# Tuning an antibody Fv against a Pannonibacter phage tail assembly protein

The target was a phage tail assembly protein from Pannonibacter, possibly a single domain of it. The binding site spanned helical segments and neighbouring loops.

Target sequence: MTDTAETAASGETLTHGLIVPITVDGKAVTHLTLTEPDVAGMLAAATIGGGDAAREMAAQHAVACGLSFPDFMKIKARDMSVIMKLCQRWFGAGNGSGSGS

Starting antibody Fv: VH: EVQLVESGGGLVQPGGSLRLSCVASGLSFDNKGMSWVRQAPGKGLEWVSAISGSGGSTYYSDSVKGRFTISRDSSMNTLYLQMDSLRVEDTAVYFCARYSKEIDDPSEWADSPLDYWGQGTLVTVSS VL: QSVVTQPPSVSAAPGQKVTISCSGGSFLKYGGYVSWYQQLPGTAPKLLIYDNNKRPSGIPDRFSGSKSGTSATLDITGLQTGDEADYYCGTWFSANTPMVFGGGTKLTVL

Backbone model:
């Protein structure tokens, strides 16, 4: 069943209702669908980061949200806090916070 | 109205040097990022170098890194490209272009098109 | 090979529609907004489309852009002979490369 094997790559999804909606391509976005990034997405995030760890981390979360980097940069701090907590299942909690917050 | 005028192109031997200038008239660069883009004869556009609005950040394609130096002089509304150790493959028309934003900030980089272009200046590297 | 790719040429008759693609995989999907540049023969490029789908003042609405997933497109409707030009997509590539161009597409109006 090749069709089933191909659709199995869609994986788990999470949903986050944005506290502050953003505009993407002229349309309001009120909810994000989060999925685990694949290796291609993580390589794109590394390239976007260009050696800056904070920028790469933001790009990894943009990939998980299915957003381009400039669209993700519209996300407000309150929503970013929730997105980071949800993504900990994929990116890990321990090393991403050197101060233990 | 923004007008960008390049100059300083010419014929040079491999290993030689040239300095390109781009002067803005009608408007200042106004803290906008600036770029050099080149086009070899019969070929497409190739991004070469960029400088942030503040001048604090410079960027180079791998093909020119270590050989070319971009700079700007805000008091003269002038962008420069110092080209050293020139190679035959550097032969191209060199365009000066302006980013719509300062390109100092990651959010500005990701949505900053090149909104004004000069007419270009020809650089020919041959023996 | 280019980070983003375009077909080398397209053609159609006056009054027809063409679509020019710009493909870049995951990098295009997650990277910067796409801009399009028109280069008429013997002239400098000019900005045609920015922010994926917006037109600068003075660009007619028969030019439109979009970005979906791993590709972006430029649509030109009501083709005119004056539309014969090379068309380039451009995008921000990385923190260290604030512009990259596709290889360009030559439009011929037959």
């Amino acid at each position: 069943m090749t069709d089933t094997a191909e659709t199995a790559a869609s994986g788990e999804t999470l949903t986050h209702g944005l506290i502050v909606p953003i505009t993407v391509d002229g349309k309001a976005v009120t909810h994000l669908t989060l999925t685990e990034p694949d290796v291609a997405g993580m390589l794109a995030a590394a390239t976007i980061g260009g050696g800056d760890a904070a920028r790469e981390m933001a790009a990894q979360h943009a990939v998980a949200c299915g957003l381009s980097f400039p669209d993700f940069m519209k996300i407000k701090a309150r929503d970013m806090s929730v997105i980071m907590k949800l993504c900990q299942r994929w990116f890990g909690a321990g090393n991403g916070s050197g101060s233990g917050s | 109205e923004v007008q960008l005028v390049e100059s300083g192109g010419g014929l040079v031997q491999p290993g030689g040097s040239l300095r390109l200038s781009c002067v803005a008239s009608g408007l200042s660069f106004d803290n906008k990022g600036m770029s050099w883009v080149r086009q070899a004869p019969g070929k497409g556009l190739e991004w070469v170098s960029a400088i942030s609005g503040s001048g604090g950040s410079t960027y180079y394609s791998d093909s020119v890194k270590g050989r070319f130096t971009i700079s700007r002089d805000s008091s003269m509304n002038t962008l420069y490209l110092q080209m050293d150790s020139l190679r035959v493959e550097d032969t191209a028309v060199y365009f000066c272009a302006r980013y719509s934003k300062e390109i100092d900030d990651p959010s500005e980089w990701a949505d900053s098109p090149l909104d004004y272009w000069g007419q270009g200046t020809l650089v020919t590297v041959s023996s | 090979q280019s980070v983003v790719t375009q077909p080398p040429s397209v053609s159609a008759a006056p009054g027809q529609k063409v679509t020019i693609s710009c493909s870049g995989g995951s990098f295009l999907k997650y990277g910067g907004y796409v801009s399009w540049y028109q280069q008429l023969p013997g002239t400098a490029p000019k900005l045609l489309i920015y922010d994926n789908n917006k037109r600068p003042s003075g660009i007619p609405d028969r030019f439109s852009g979009s970005k979906s997933g791993t590709s972006a497109t430029l649509d030109i409707t009501g083709l005119q002979t004056g539309d014969e030009a090379d068309y380039y997509c451009g995008t921000w590539f990385s923190a260290n490369t604030p512009m990259v161009f596709g290889g360009g597409t030559k439009l011929t109006v037959l």

Every structure and effect described here came from a computational model and remains an unverified prediction. Binder residues carry H: for the heavy chain or L: for the light chain, and target residues have no prefix. Numbering is sequential along each chain. Each candidate was built from, and compared with, the best design so far, called the incumbent.

## Candidate 1: L:S26L

L:Ser26, in CDR-L1, rested against Ala40 on a target helix. Leucine there was predicted to make a better binder than the starting design. It kept the Ala40 contact, and its larger nonpolar side chain probably suited the alanine methyl group better than a hydroxyl did. The gain came even though H:Trp109 lost contact with Arg55 and L:Tyr30 with Gly41. This candidate became the incumbent.

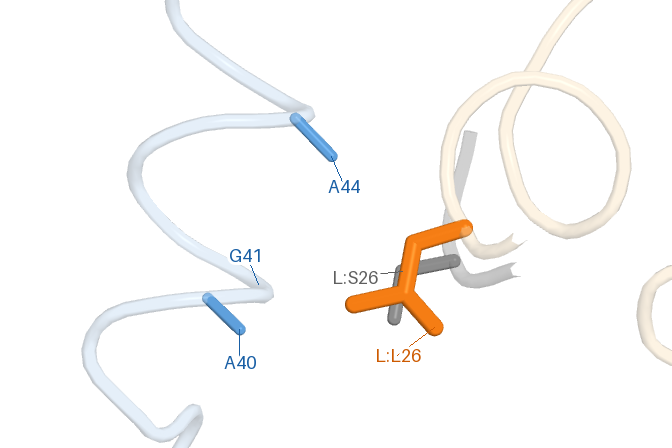
L:S26L near Ala40, Gly41 and Ala44, with the old side chain gray, the new one orange and target residues blue. Throughout, dashed lines are the polar contacts of just the one model drawn; the text goes by what most predictions agree on, which may be fewer bonds.

## Candidate 2: H:S107T, L:Y30R and L:Y33I

H:Ser107, in CDR-H3, touched Phe69. In CDR-L1, L:Tyr30 lay against Val63 and Gly66 and made a backbone-to-backbone hydrogen bond with Phe69, while L:Tyr33 contacted Pro70 and Asp71 and hydrogen-bonded to Asp71 and Lys74. Versus the incumbent, the candidate was predicted to bind far worse. It could not be placed reliably on the target. Removing the aromatic rings was a plausible cause, but no substitution could be singled out.

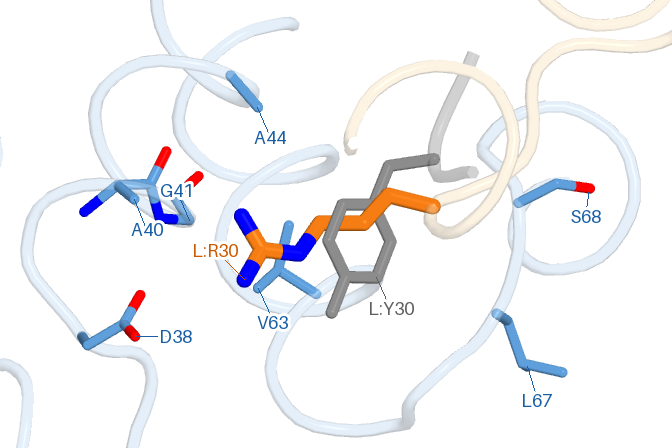
L:Y30R, laid onto the incumbent's pose, near Ala44, Val63, Leu67 and Ser68.

## Candidate 3: H:D111S

H:Asp111, in CDR-H3, only grazed Pro70. Modelled binding with serine came out at parity with the incumbent. Serine grazed Pro70 too, and L:Ser94 picked up a contact with Thr47. The negative charge apparently contributed little at this peripheral position, and the incumbent stayed.

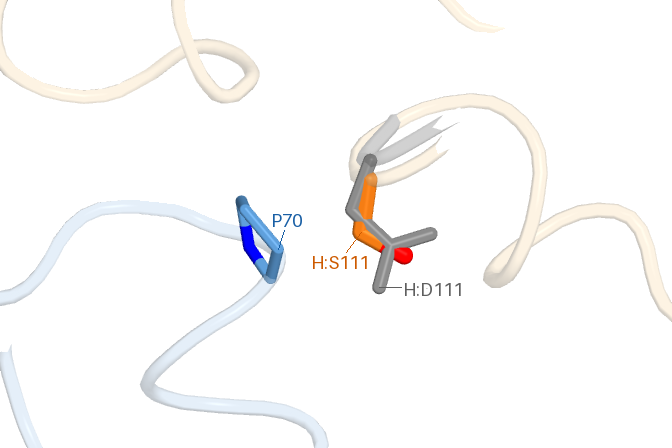
H:D111S beside Pro70.

## Candidate 4: L:L26I

L:Leu26 sat against Ala40. Its isomer isoleucine was predicted to be on par with the incumbent. It reached Ala44 as well as Ala40, without evident benefit, which suggested that either aliphatic shape covered this patch adequately. Leucine was retained.

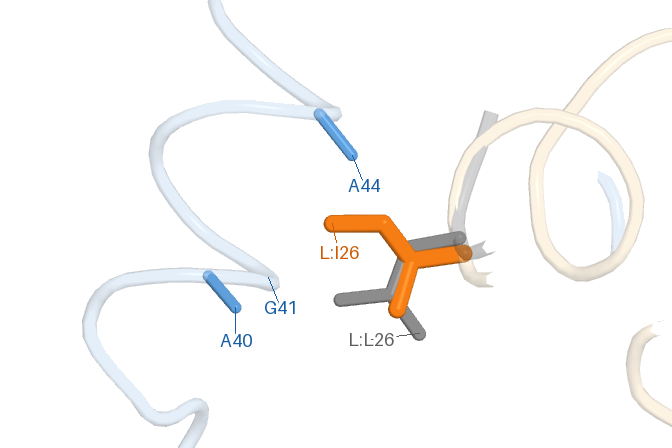
L:L26I near Ala40, Gly41 and Ala44.

## Candidate 5: L:Y30E

L:Tyr30 covered Val63 and Gly66 while its backbone paired with that of Phe69. Compared with the incumbent, the glutamate variant was expected to bind far worse. No dependable bound arrangement emerged. A carboxylate is costly to strip of water and probably made a poor replacement for a ring on this largely nonpolar surface. Tyrosine stayed.

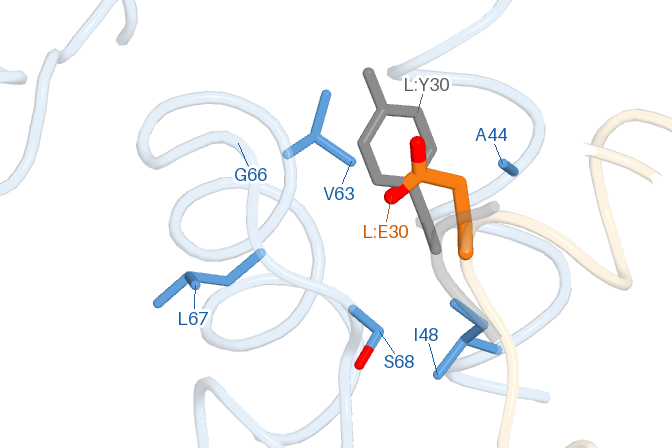
L:Y30E among Ala44, Ile48, Val63, Gly66 and Leu67.

## Candidate 6: L:L26F

This substitution put an aromatic ring in place of L:Leu26, the neighbour of Ala40. The result was a loss in predicted binding relative to the incumbent. Phenylalanine still touched Ala40 and L:Ser94 gained contact with Thr47, so the contacts did not explain the decline. A broad, rigid ring may have fitted the helix less well than leucine or isoleucine, and it was not kept.

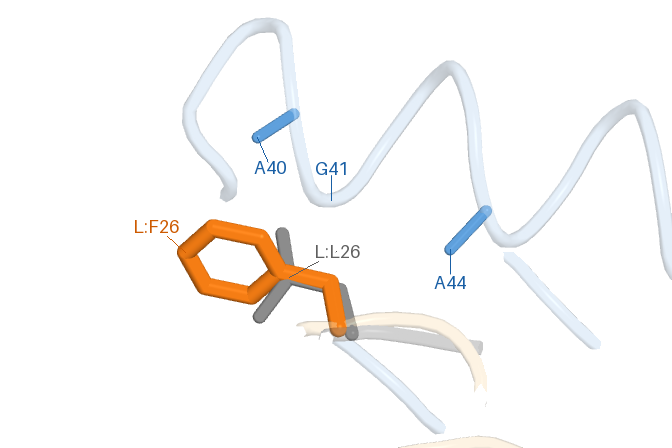
L:L26F near Ala40, Gly41 and Ala44.

## Candidate 7: H:A110Y, L:K29S and L:Y33A

H:Ala110, in CDR-H3, leaned on Pro70, and L:Lys29, in CDR-L1, brushed Ser68. L:Tyr33 engaged Pro70, Asp71 and Lys74. Together, the substitutions were predicted to make a much poorer binder than the incumbent. The position of the Fv became uncertain. Alanine could not supply the tyrosine's hydrogen bonds, and the new heavy-chain ring may have crowded Pro70, but these effects could not be separated.

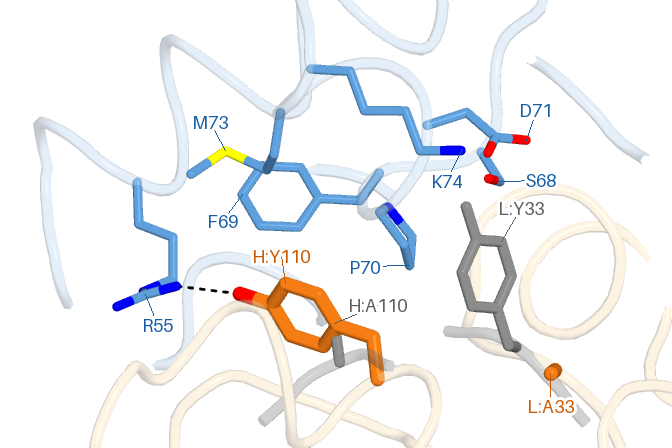
L:Y33A and H:A110Y around Phe69, Pro70, Asp71 and Lys74.

## Candidate 8: H:G33A, H:W109Y and L:T97V

H:Gly33 in CDR-H1, H:Trp109 in CDR-H3 and L:Thr97 in CDR-L3 had no persistent contact with the target in the incumbent. Against that design, the candidate was computed to bind better. The new residues also made no lasting contact. L:Ser94 settled against Thr47, but it had done so in candidates 3 and 6 without a gain. An indirect effect on loop shape was possible, with no way to credit any one substitution. All three were carried forward in the new incumbent.

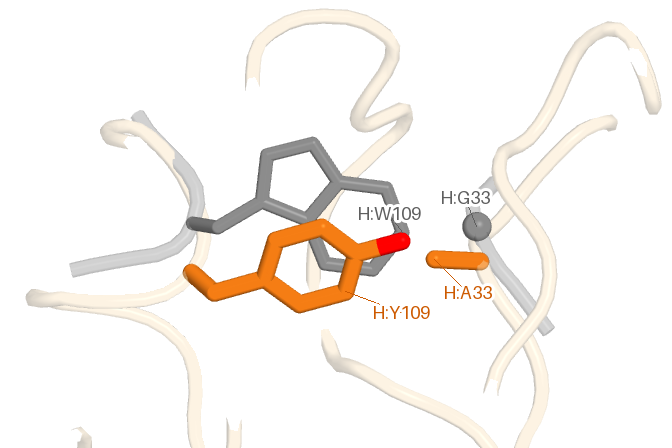
H:W109Y and H:G33A, with no target residue close enough to be drawn.

## Candidate 9: L:N96Q

L:Asn96, in CDR-L3, hydrogen-bonded to the backbone of Gly50 in a target loop. Lengthening it to glutamine gave a loss in modelled binding relative to the incumbent. Glutamine made no such bond and only skimmed Gly50. The longer amide seemed unable to sit closely against this loop, and asparagine was kept.

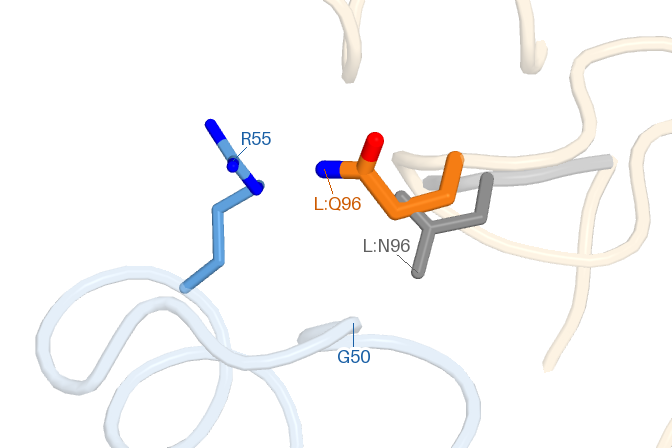
L:N96Q near Gly50 and Arg55.

## Candidate 10: L:Y30V, L:Y33L and L:N96L

L:Tyr30 lay over Val63 and Gly66, L:Tyr33 met Pro70, Asp71 and Lys74, and L:Asn96 bonded to Gly50. With all three made aliphatic, the prediction was a far poorer binder than the incumbent. The model found no convincing placement for it. Nonpolar character alone apparently could not replace the shapes and polar groups removed, although each substitution's share was unknown.

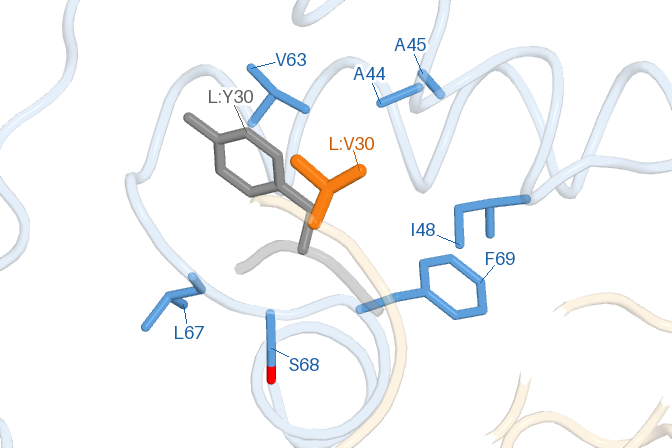
L:Y30V among Ala44, Ile48, Val63, Leu67 and Phe69.

## Candidate 11: L:F27L, L:K29Y and L:A95Q

In CDR-L1, L:Phe27 rested on Ala44 and Thr47, and L:Lys29 brushed Ser68. In CDR-L3, L:Ala95 touched Arg55 and shared a backbone hydrogen bond with Ile48. The candidate was predicted to bind about as well as the incumbent.

L:Leu27 preserved the ring's contacts, and L:Tyr29 only grazed Gly66 and Ser68. L:Gln95 kept alanine's interactions, reached Gly49 and added a side-chain hydrogen bond to the Ile48 backbone. L:Ser94 also bonded to the Thr47 backbone. New hydrogen bonds may merely repay the cost of displacing water, or opposing effects may have cancelled. None of these substitutions was adopted.

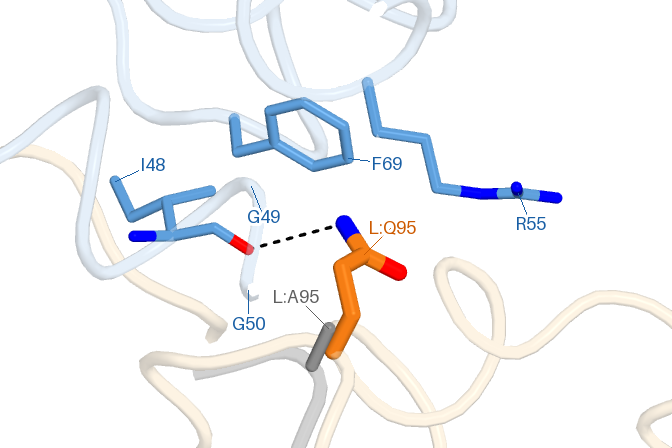
L:A95Q near Ile48, Gly49, Gly50 and Arg55.

## Candidate 12: L:Y33L

L:Tyr33 lay against Pro70 and Asp71 and hydrogen-bonded to Asp71 and Lys74. Leucine at this position produced a large loss in computed binding relative to the incumbent. It retained only the Pro70 contact, while H:Asp111 also closed in on that proline. The tyrosine probably mattered because its ring covered the proline while its hydroxyl, able to donate and accept hydrogen bonds, served the charged pair. It stayed in place.

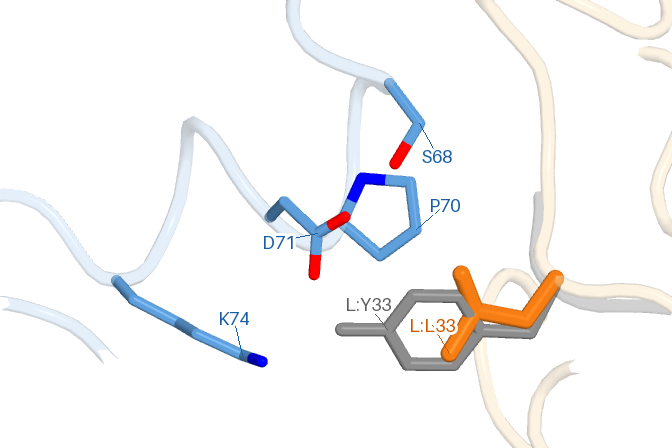
L:Y33L beside Ser68, Pro70, Asp71 and Lys74.

## Candidate 13: L:Y30F

This substitution removed only the hydroxyl of L:Tyr30, which contacted Val63 and Gly66 and paired its backbone with Phe69. The modelled binder was on par with the incumbent. Phenylalanine preserved all these interactions. Alongside the glutamate result, this suggested that the ring did the work and the hydroxyl was dispensable. The incumbent was unchanged.

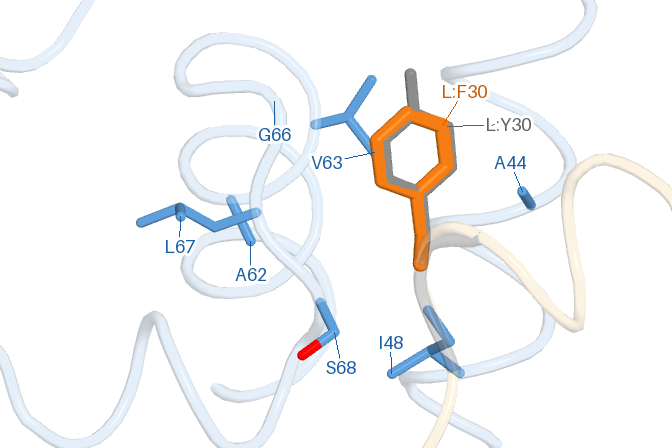
L:Y30F among Ile48, Val63, Gly66 and Leu67.

## Candidate 14: H:S107K, L:Y33E and L:S94N

H:Ser107 touched Phe69, L:Tyr33 engaged Pro70, Asp71 and Lys74, and L:Ser94, in CDR-L3, lay against Thr47. Versus the incumbent, this combination was expected to bind far worse. No trustworthy complex was obtained. Glutamate might have paired with Lys74, but it lacked the ring and risked repelling Asp71. Losing L:Tyr33 could have been enough, given candidate 12, though the other substitutions may have contributed.

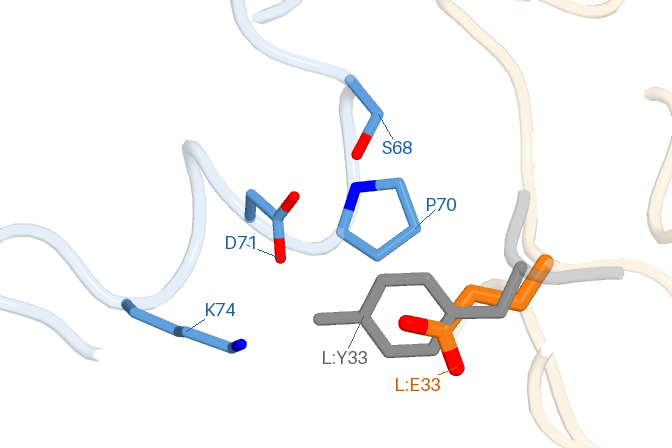
L:Y33E beside Ser68, Pro70, Asp71 and Lys74.

## Candidate 15: L:F93T

L:Phe93, in CDR-L3, pressed against Thr47. Replacing it with threonine yielded a gain in predicted binding over the incumbent. Threonine only lightly touched Thr47 and Ile48, while neighbouring L:Ser94 gained a hydrogen bond to the Thr47 backbone. Removing the bulky ring may have let the loop settle more comfortably. The bond alone was an incomplete explanation, since it had appeared in candidate 11 without a gain. This candidate became the incumbent.

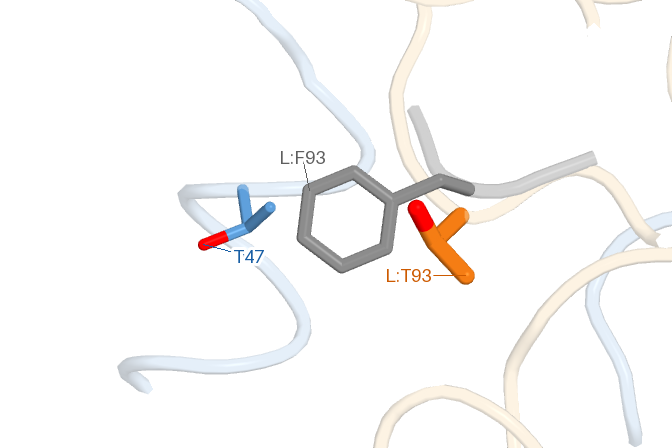
L:F93T beside Thr47.

## Candidate 16: H:P106K, L:D51E and L:T93F

H:Pro106, in CDR-H3, rested against Arg55. L:Asp51, in CDR-L2, grazed Asp25, and L:Thr93 grazed Thr47 and Ile48. The three substitutions were predicted to make a much poorer binder than the incumbent.

H:Lys106 scarcely reached Arg55, L:Glu51 still grazed Asp25, and L:Phe93 returned to Thr47. The L:Ser94 hydrogen bond disappeared, as did the packing of H:Ser107 with Phe69 and L:Asn96 with Gly50. Undoing the previous gain probably contributed. Lysine may also have loosened CDR-H3 or repelled Arg55, but it was never tested alone.

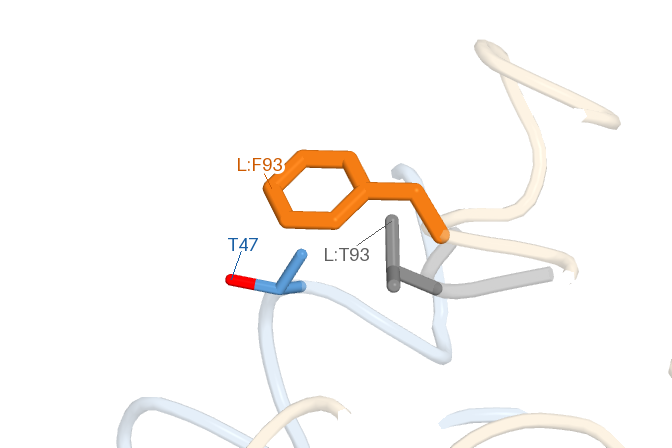
L:T93F beside Thr47.

## Candidate 17: L:N96K

In this incumbent, L:Asn96 both nestled against Gly50 and hydrogen-bonded to its backbone. The lysine variant was computed to bind about equally well. It lost the bond but stayed close against Gly50. Proximity to the loop therefore seemed more important than the bond itself. Asparagine remained.

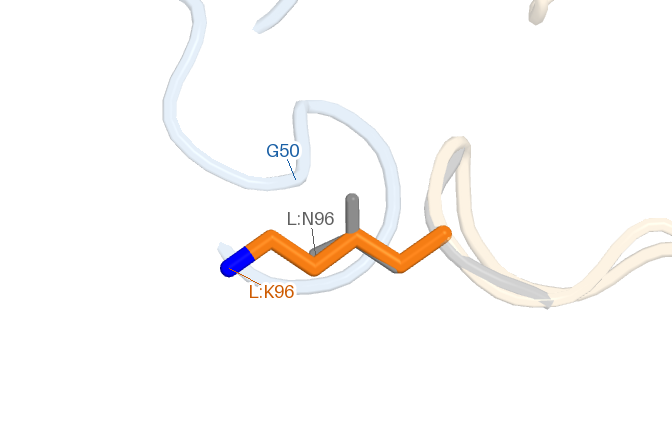
L:N96K beside Gly50.

## Candidate 18: L:N96T

Here threonine replaced L:Asn96, the residue lying against and bonded to Gly50. Predicted binding showed parity with the incumbent, which was retained. Threonine, like lysine, kept close contact without the hydrogen bond. Glutamine had given up both, which may explain its poorer showing, although it was tested on an earlier incumbent.

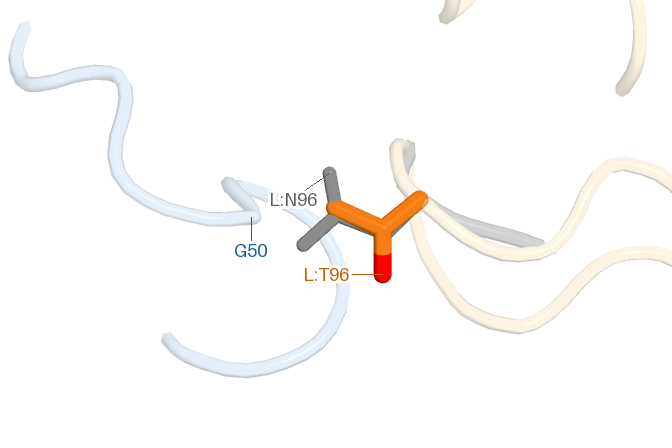
L:N96T beside Gly50.

## The final design

The best design was candidate 15, carrying H:G33A, H:W109Y, L:S26L, L:F93T and L:T97V. It was predicted to bind far better than the starting Fv, with a confidently modelled interface.

Final sequence: VH: EVQLVESGGGLVQPGGSLRLSCVASGLSFDNKAMSWVRQAPGKGLEWVSAISGSGGSTYYSDSVKGRFTISRDSSMNTLYLQMDSLRVEDTAVYFCARYSKEIDDPSEYADSPLDYWGQGTLVTVSS VL: QSVVTQPPSVSAAPGQKVTISCSGGLFLKYGGYVSWYQQLPGTAPKLLIYDNNKRPSGIPDRFSGSKSGTSATLDITGLQTGDEADYYCGTWTSANVPMVFGGGTKLTVL

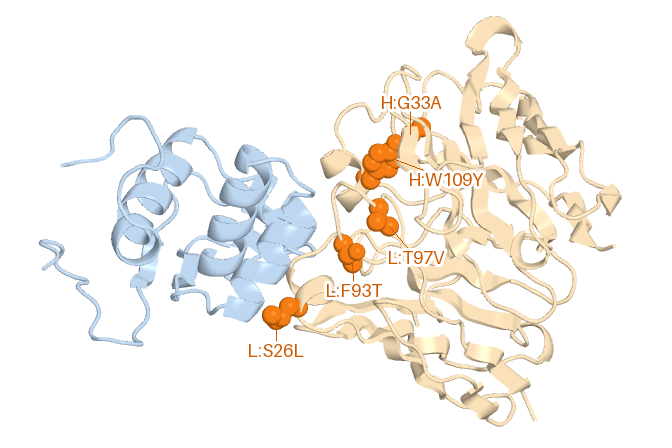
The final complex, with the target pale blue, the binder pale orange and side chains that differ from the start as orange spheres.

## What the predictions favor at this site

The light chain carried most of the modelled interface, with the clearest requirements in CDR-L1. The predictions favored an aromatic ring, tyrosine or phenylalanine, at L:30 over Val63 and Gly66. At L:33 they favored tyrosine, to cover Pro70 and hydrogen-bond with Asp71 and Lys74. Leucine or isoleucine suited L:26 beside Ala40. L:Phe27 covered Ala44 and Thr47, and leucine appeared tolerable there within a combination.

In CDR-L3, threonine was favored over phenylalanine at L:93. L:Ser94 and L:Ala95 bonded to the backbone at Thr47 and Ile48, while L:96 accepted asparagine, lysine or threonine, each lying close against Gly50. Other contacts were never varied alone: L:Trp92 with Ile48 and Phe69, L:Asn52 with Asp25, and the compact H:Pro106, H:Ser107 and H:Ala110 with Arg55, Phe69 and Pro70, respectively.

The predictions argued against phenylalanine at L:26 or L:93, glutamine at L:96 and, above all, giving up the ring at L:30 or the tyrosine at L:33.